# Nanobody design against a bacterial DUF1353 domain-containing protein

Target, a DUF1353 domain-containing protein from bacteria: MNGLRGFNNSVKVEWLQGREMRLLEDVTYTDAAGVEWTAHAGDVIDGASIPRLFWRFIGCPFVGEYRNASVIHDVYCQRKAFLRPSKTVHQVFYDAMIFEGCPRWKAKLMHNAVKLFGPRW

Starting nanobody binder, numbered sequentially along the chain: QVQLQESGGGLVQAGGSLRLSCAASGSISNIQANGWYRQAPGKQRELVAAIFSSGGPAYANSVKGRFTISRDNAANTVYLQMNSLKPEDTAVYYCNVKIETDDGSLKDYWGQGTQVTVSS

Here is the predicted structure of the unmutated complex.
Amino acid sequence: MNGLRGFNNSVKVEWLQGREMRLLEDVTYTDAAGVEWTAHAGDVIDGASIPRLFWRFIGCPFVGEYRNASVIHDVYCQRKAFLRPSKTVHQVFYDAMIFEGCPRWKAKLMHNAVKLFGPRW
Amino acid sequence: QVQLQESGGGLVQAGGSLRLSCAASGSISNIQANGWYRQAPGKQRELVAAIFSSGGPAYANSVKGRFTISRDNAANTVYLQMNSLKPEDTAVYYCNVKIETDDGSLKDYWGQGTQVTVSS
Repeated sequence: MNGLRGFNNSVKVEWLQGREMRLLEDVTYTDAAGVEWTAHAGDVIDGASIPRLFWRFIGCPFVGEYRNASVIHDVYCQRKAFLRPSKTVHQVFYDAMIFEGCPRWKAKLMHNAVKLFGPRW
Repeated sequence: QVQLQESGGGLVQAGGSLRLSCAASGSISNIQANGWYRQAPGKQRELVAAIFSSGGPAYANSVKGRFTISRDNAANTVYLQMNSLKPEDTAVYYCNVKIETDDGSLKDYWGQGTQVTVSS
């Protein structure tokens, strides 16, 4: 069983048009409960899962602070999987931000931002 | 179970000011956030200002420095002060309230909208 919390790889992307980027390699985040969250090579991400009003706290998604957390969040917000509901995806965003060293106040603010103003399914 | 009534819209010259109000009534508990959205003809509705029950405001870049969202908890009313208005601000403005229900799910309530028209 993988009990190690964290990211197994760094985020590697190629730029497409506008804000779109394509992942070059898989990236897996293991959360505090041991659950794995994987963005796959070939996935296209654009940062839309985080409302732009809140980008000033973390920078532009995927180039700013906590970009690894942002990549996982964007991929799962696009998938909208039944067994990975939005409430859980947004909580994992918080968890991953804390792991990456985000101050608790900022991580909580960003969690509320995506929970309240981000995608829901 | 929650009704929202917007007021304060109207016609104003560029550079002018308006103050929108959104009064909430009904079974009001556990409000998580308030938002002001706007929708211009032929465009998608966009969030322009938000305020959390436990936090400060956030603004779209297009209105930052000109618009101020505020909340009067005793009156259950949210305001949007709009200064230095531009013709590009012309839209129907909607207030939104996000309430967490007993089962932990989130419900949105919307006002009917108030027209803001900024003439050049």

All structures and binding outcomes here are computed rather than measured.

## Round 1

Q: The binder's Ala50, in CDR2, rests against the target's Phe117. Is changing alanine 50 to glycine good or bad for predicted binding?

A: Very bad. No reliable binding pose emerges, and the starting sequence remains the working design. Glycine removes a methyl group and loosens the backbone, either of which could undermine the fit around that aromatic ring.

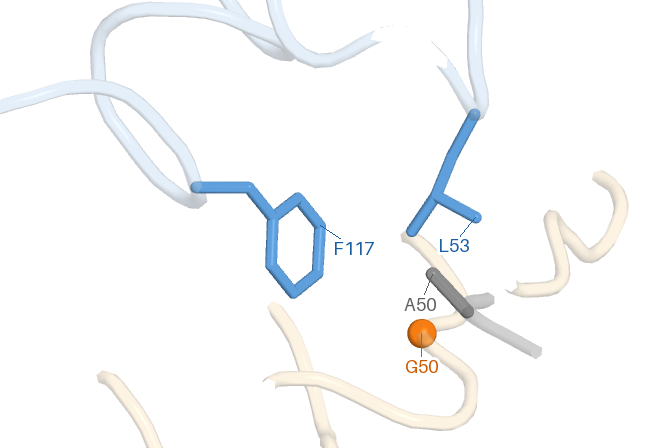
Alanine 50 to glycine near target Leu53 and Phe117, with the old side chain gray, the new orange and target residues blue. Dashes in these pictures mark polar contacts in a single prediction; only those that persist from model to model count as bonds in the text.

## Round 2

Q: In CDR3, the binder's Leu106 touches target Leu116 and Arg120. Does leucine 106 to valine make predicted binding stronger or weaker?

A: Stronger, and the change is kept. Valine holds both contacts and adds target Lys115, which also gains a salt bridge with binder Glu100. The shorter side chain may let the loop settle closer to the target's helix.

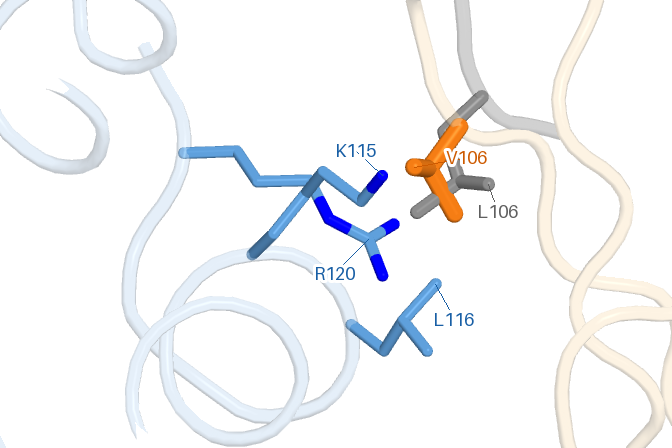
Leucine 106 to valine beside target Lys115, Leu116 and Arg120.

## Round 3

Q: The binder's Gly56, in CDR2, has no consistent target contact. A colleague expects glycine 56 to valine to weaken binding. Do the predictions agree?

A: No, predicted binding strengthens, and valine joins the working design. It grazes target Phe57 and Leu109, while binder Phe52 now also reaches Leu109. A nonpolar side chain probably extends the coverage of this hydrophobic patch.

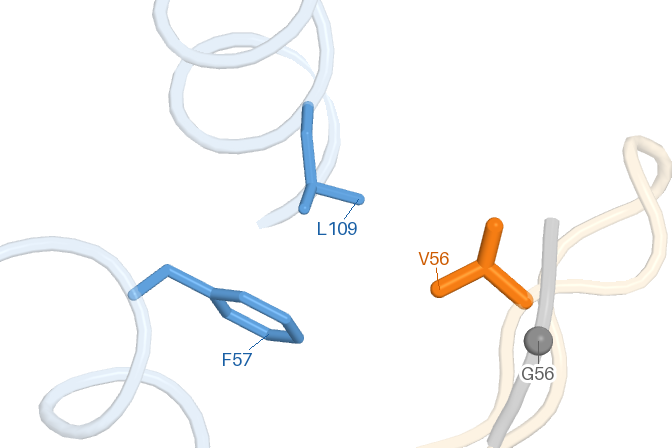
Glycine 56 to valine near target Phe57 and Leu109.

## Round 4

Q: Binder Ala50 touches target Phe117, and binder Val106 meets Lys115, Leu116 and Arg120. The binder's Phe52, in CDR2, spans target Phe54, Leu109, Asn112, Ala113, Leu116 and Phe117. Are alanine 50 to methionine, phenylalanine 52 to valine and valine 106 to glutamine together good or bad for modelled binding?

A: Very bad. The variant has no dependable pose and is dropped. Losing the broadly contacting ring is a plausible cause, but the three changes cannot be judged separately.

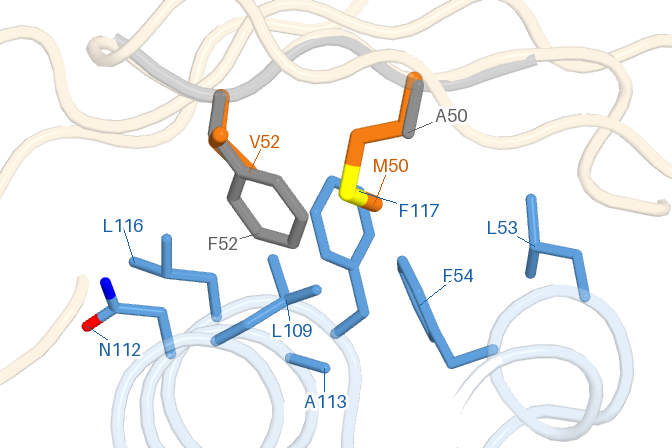
Phenylalanine 52 to valine and alanine 50 to methionine, overlaid on the earlier pose near target Phe54, Leu116 and Phe117.

## Round 5

Q: The binder's Gly104, in CDR3, only brushes target Lys87. With glycine 104 to alanine, is computed binding stronger or weaker?

A: Neither; it is about equal, so glycine stays. Alanine brushes Lys87 just as lightly, suggesting that its methyl group finds little to grip.

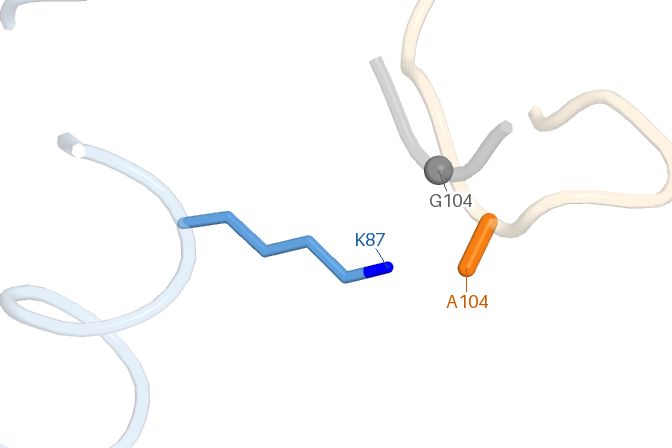
Glycine 104 to alanine near target Lys87.

## Round 6

Q: The binder's Lys98, in CDR3, lies against target Leu116 and Phe117, close to the similarly charged Arg120. Is my colleague right to expect poorer binding from lysine 98 to asparagine?

A: Yes, predicted binding is far weaker, and lysine stays. Asparagine touches Leu116 and hydrogen-bonds to its backbone, but misses Phe117. Lysine's particular length and shape seem to matter more than relief from charge repulsion.

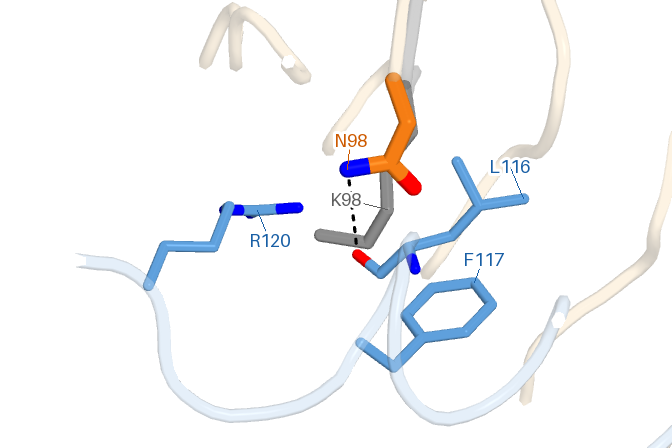
Lysine 98 to asparagine beside target Leu116, Phe117 and Arg120.

## Round 7

Q: In the binder's CDR2, Pro57 makes a backbone hydrogen bond to target Arg56, and Tyr59 skims target Leu53. In CDR3, Asp103 skims target Lys87. Is combining proline 57 to tryptophan, tyrosine 59 to isoleucine and aspartate 103 to glutamate good or bad for predicted binding?

A: Good, and all three enter the working design. Trp57 and Ile59 preserve the old contacts, while Glu103 gains a backbone hydrogen bond to Lys87. Binder Ala50 and Val56 now nestle against target Phe54 and Phe57 respectively, and binder Lys64 no longer sits near the positive Arg56. The loops may be better seated, though no single change can take the credit.

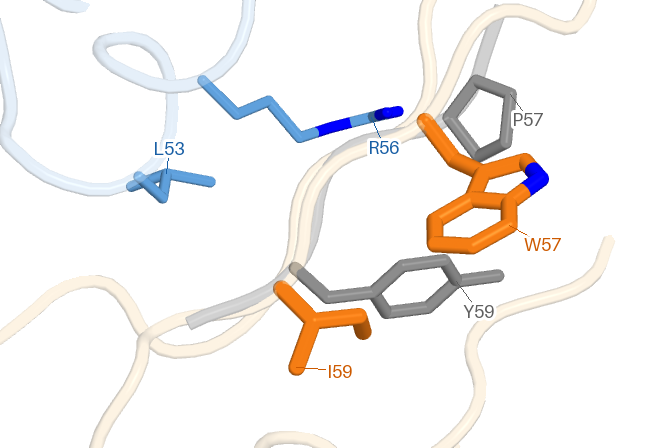
Proline 57 to tryptophan and tyrosine 59 to isoleucine near target Leu53 and Arg56.

## Round 8

Q: Binder Lys98 now hydrogen-bonds to the backbone of target Leu116, besides touching Leu116 and Phe117 near Arg120. Is modelled binding stronger or weaker after lysine 98 to arginine?

A: Much weaker, so the change is discarded. Arginine keeps all those contacts, although binder Val56 loses target Phe57. The contacts do not explain so large a drop; the broader charged tip may fit poorly.

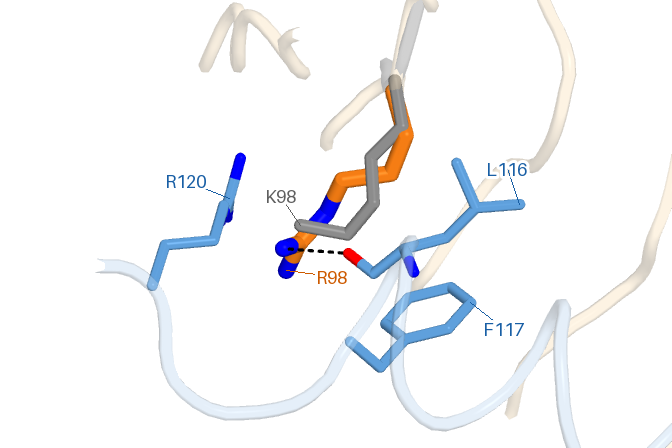
Lysine 98 to arginine beside target Leu116, Phe117 and Arg120.

## Round 9

Q: The binder's Ala58, in CDR2, touches target Leu53 and Phe54. Binder Glu103 bonds to target Lys87, and binder Val106 meets Lys115, Leu116 and Arg120. My colleague thinks alanine 58 to tyrosine, glutamate 103 to aspartate and valine 106 to leucine will together hurt binding. Do you agree?

A: Yes, predicted binding falls sharply, with no convincing pose, and none is kept. Two changes restore starting residues that previously allowed a pose, so suspicion falls on the bulky tyrosine, though this round cannot isolate it.

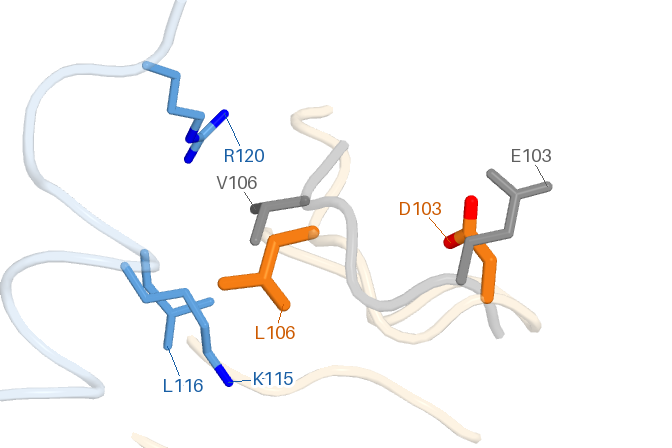
Valine 106 to leucine and glutamate 103 to aspartate, overlaid on the earlier pose with target Lys115, Leu116 and Arg120.

## Round 10

Q: Binder Val106 touches target Lys115, Leu116 and Arg120, and its backbone hydrogen-bonds to Arg120. Is valine 106 to phenylalanine good or bad for computed binding?

A: Bad, so valine stays. The ring meets Lys115 and Leu116 but loses Arg120, and binder Glu100 loses its salt bridge to Lys115. As with leucine, extra bulk may hold the loop away.

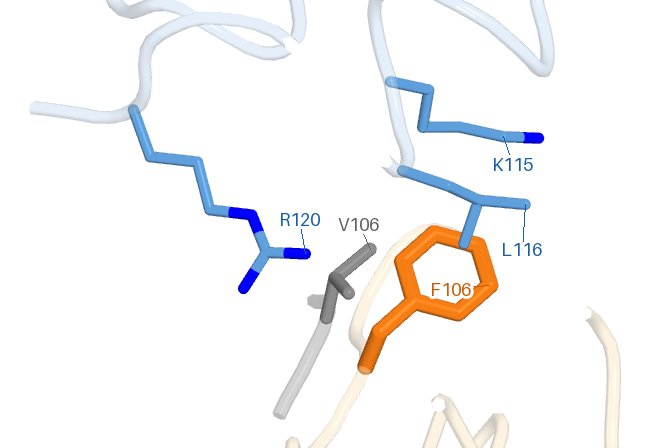
Valine 106 to phenylalanine beside target Lys115, Leu116 and Arg120.

## Round 11

Q: The binder's Ala33, in CDR1, touches target Phe117. In CDR3, Gly104 grazes target Lys87 and Asp108 forms a salt bridge with target Arg120. Do alanine 33 to isoleucine, glycine 104 to tryptophan and aspartate 108 to glutamate together make predicted binding stronger or weaker?

A: Far weaker. The variant lacks a trustworthy pose and is set aside. Every change enlarges a side chain, so crowding is plausible, but its location is unclear.

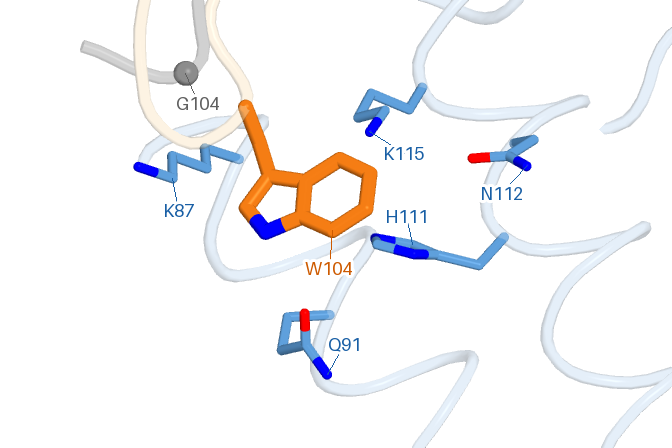
Glycine 104 to tryptophan, overlaid on the earlier pose near target Lys87, Gln91, His111, Asn112 and Lys115.

## Round 12

Q: Binder Val56 rests on target Phe57 and Leu109. Would valine 56 to isoleucine bind more poorly, as my colleague suspects?

A: No, predicted binding is comparable, and valine is retained. Isoleucine keeps Leu109 but loses Phe57. Either branched, nonpolar residue seems adequate here.

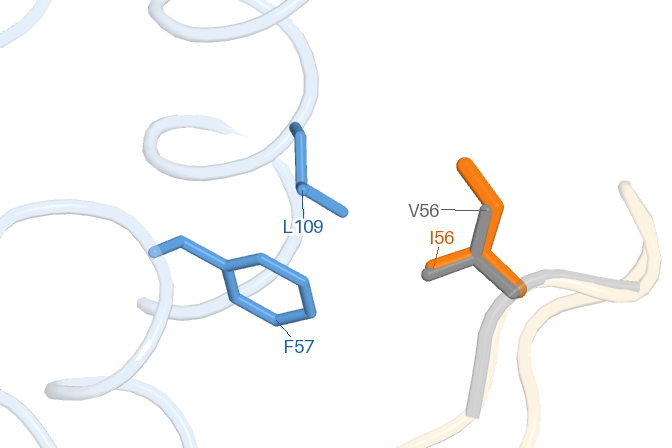
Valine 56 to isoleucine near target Phe57 and Leu109.

## Round 13

Q: Binder Gly104 has only its faint contact with target Lys87. Is glycine 104 to aspartate good or bad for modelled binding?

A: Neither, and glycine stays. Aspartate presses against Lys87 and forms a salt bridge with it, but such a pair may only repay the cost of shedding water.

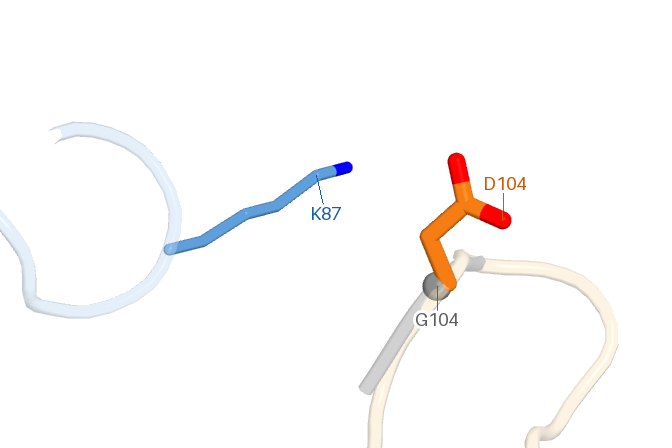
Glycine 104 to aspartate beside target Lys87.

## Round 14

Q: The binder's Asn34, in CDR1, lightly touches target Phe117. Does asparagine 34 to tyrosine leave predicted binding stronger or weaker?

A: About equal, so asparagine remains. Tyrosine makes the same marginal contact, suggesting that this side chain points largely away from the interface.

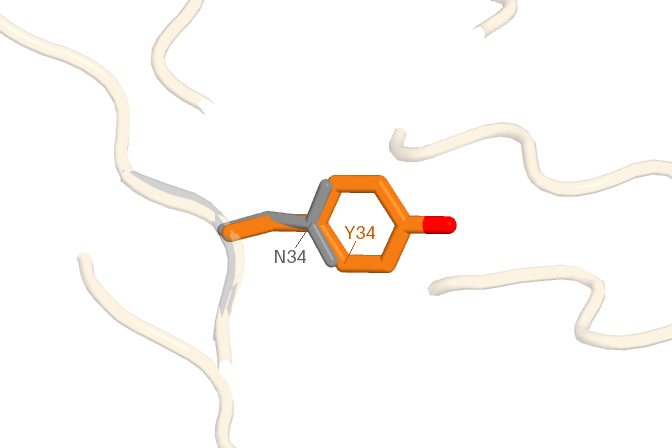
Asparagine 34 to tyrosine, with no target residue close enough to be drawn.

## Round 15

Q: The binder's Glu100, in CDR3, forms a salt bridge with target Lys115. My colleague expects glutamate 100 to aspartate to weaken binding. What is your opinion?

A: Computed binding is comparable, and glutamate stays. The salt bridge survives, probably because the flexible lysine can reach either acid.

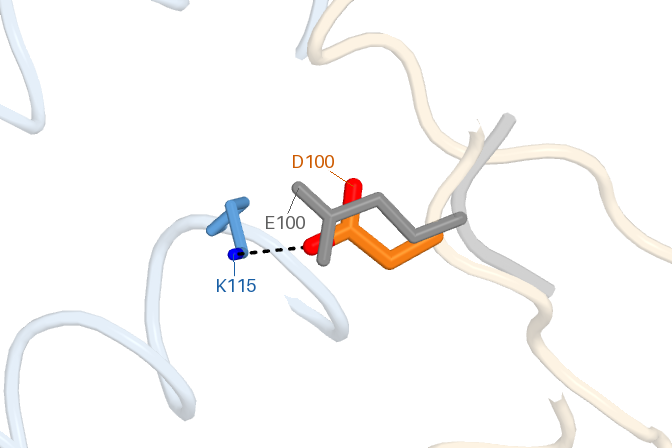
Glutamate 100 to aspartate beside target Lys115.

## Round 16

Q: Binder Ala58 sits against target Leu53 and Phe54. Is alanine 58 to serine good or bad for predicted binding?

A: Neither, so alanine is retained. Serine keeps both contacts and adds hydrogen bonds to target Arg56 and the backbone of Leu53. It is small enough to fit, but those bonds may simply replace bonds to water.

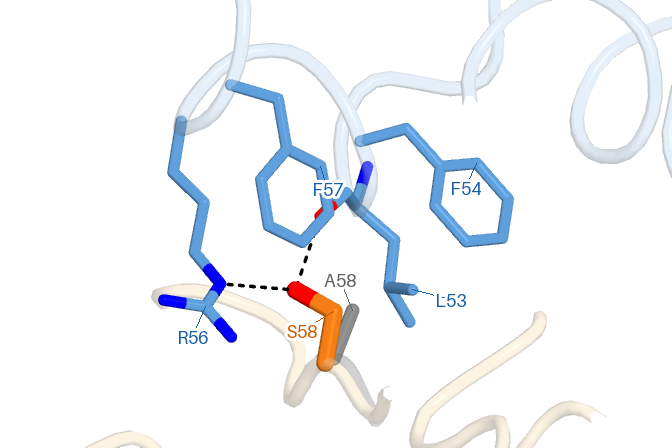
Alanine 58 to serine among target Leu53, Phe54, Arg56 and Phe57.

## Round 17

Q: With binder Ala58 still against target Leu53 and Phe54, does alanine 58 to tyrosine alone make modelled binding stronger or weaker?

A: Much weaker, and it is rejected. Tyrosine additionally reaches target Phe57 and Leu109, and binder Ile59 gains a backbone hydrogen bond to target Arg56. However, binder Phe52 loses target Leu109 and Ala113, binder Ala50 loses target Phe54, and binder Lys64 again approaches Arg56. The ring appears to displace its neighbours, which could also account for round 9.

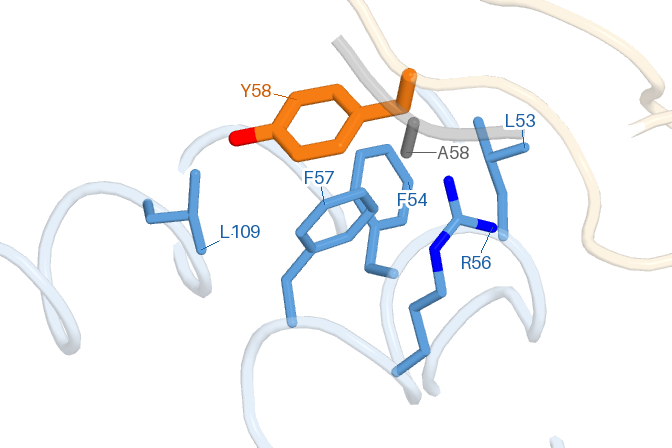
Alanine 58 to tyrosine among target Leu53, Phe54, Arg56, Phe57 and Leu109.

## Round 18

Q: Binder Ala50 touches target Phe54 and Phe117, binder Phe52 spans the hydrophobic patch, and binder Asp108 pairs with target Arg120. Is my colleague right to expect poorer binding from alanine 50 to leucine, phenylalanine 52 to valine and aspartate 108 to tyrosine together?

A: Yes, predicted binding is far poorer, no credible pose emerges, and the working design stands. As in round 4, position 50 grows while position 52 shrinks, and here an acid is lost too. Any of these could be responsible.

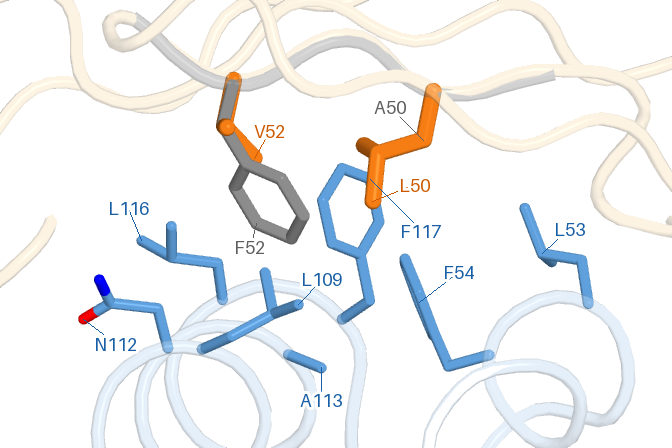
Phenylalanine 52 to valine and alanine 50 to leucine, overlaid on the earlier pose near target Phe54, Leu116 and Phe117.

## The final design

The best design carries Val56, Trp57, Ile59, Glu103 and Val106, and is predicted to bind far better than the start, with a confidently modelled interface.

Final sequence: QVQLQESGGGLVQAGGSLRLSCAASGSISNIQANGWYRQAPGKQRELVAAIFSSGVWAIANSVKGRFTISRDNAANTVYLQMNSLKPEDTAVYYCNVKIETDEGSVKDYWGQGTQVTVSS

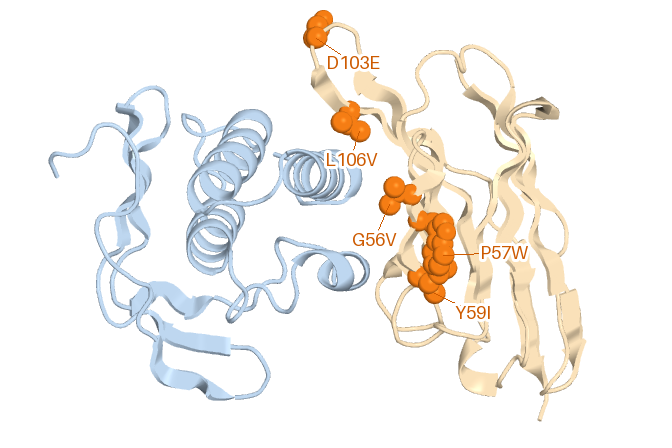
The final complex, with the target pale blue, the binder pale orange and side chains that differ from the start as orange spheres.

## What this target wants

The predictions favor close, nonpolar coverage of the helical surface formed by target Leu53, Phe54, Phe57, Leu109, Leu116 and Phe117. On the binder, Phe52 makes the broadest contact, supported by Gln32, Ala33, framework Leu47 and Ala50. They favor alanine over glycine at binder position 50, valine or isoleucine at 56, and alanine or serine at 58.

In CDR3, the predictions favor lysine at 98 and compact valine at 106. Either acid at 100 pairs with target Lys115, while binder Asp108 pairs with target Arg120. Positions 34 and 104 tolerate the single changes tried, without predicted gain.

They disfavor tyrosine at 58, larger hydrophobic residues at 106, and asparagine or arginine at 98. Shrinking Phe52, enlarging Ala33 or Ala50, and replacing Asp108 also look risky, though these were tried only in combinations.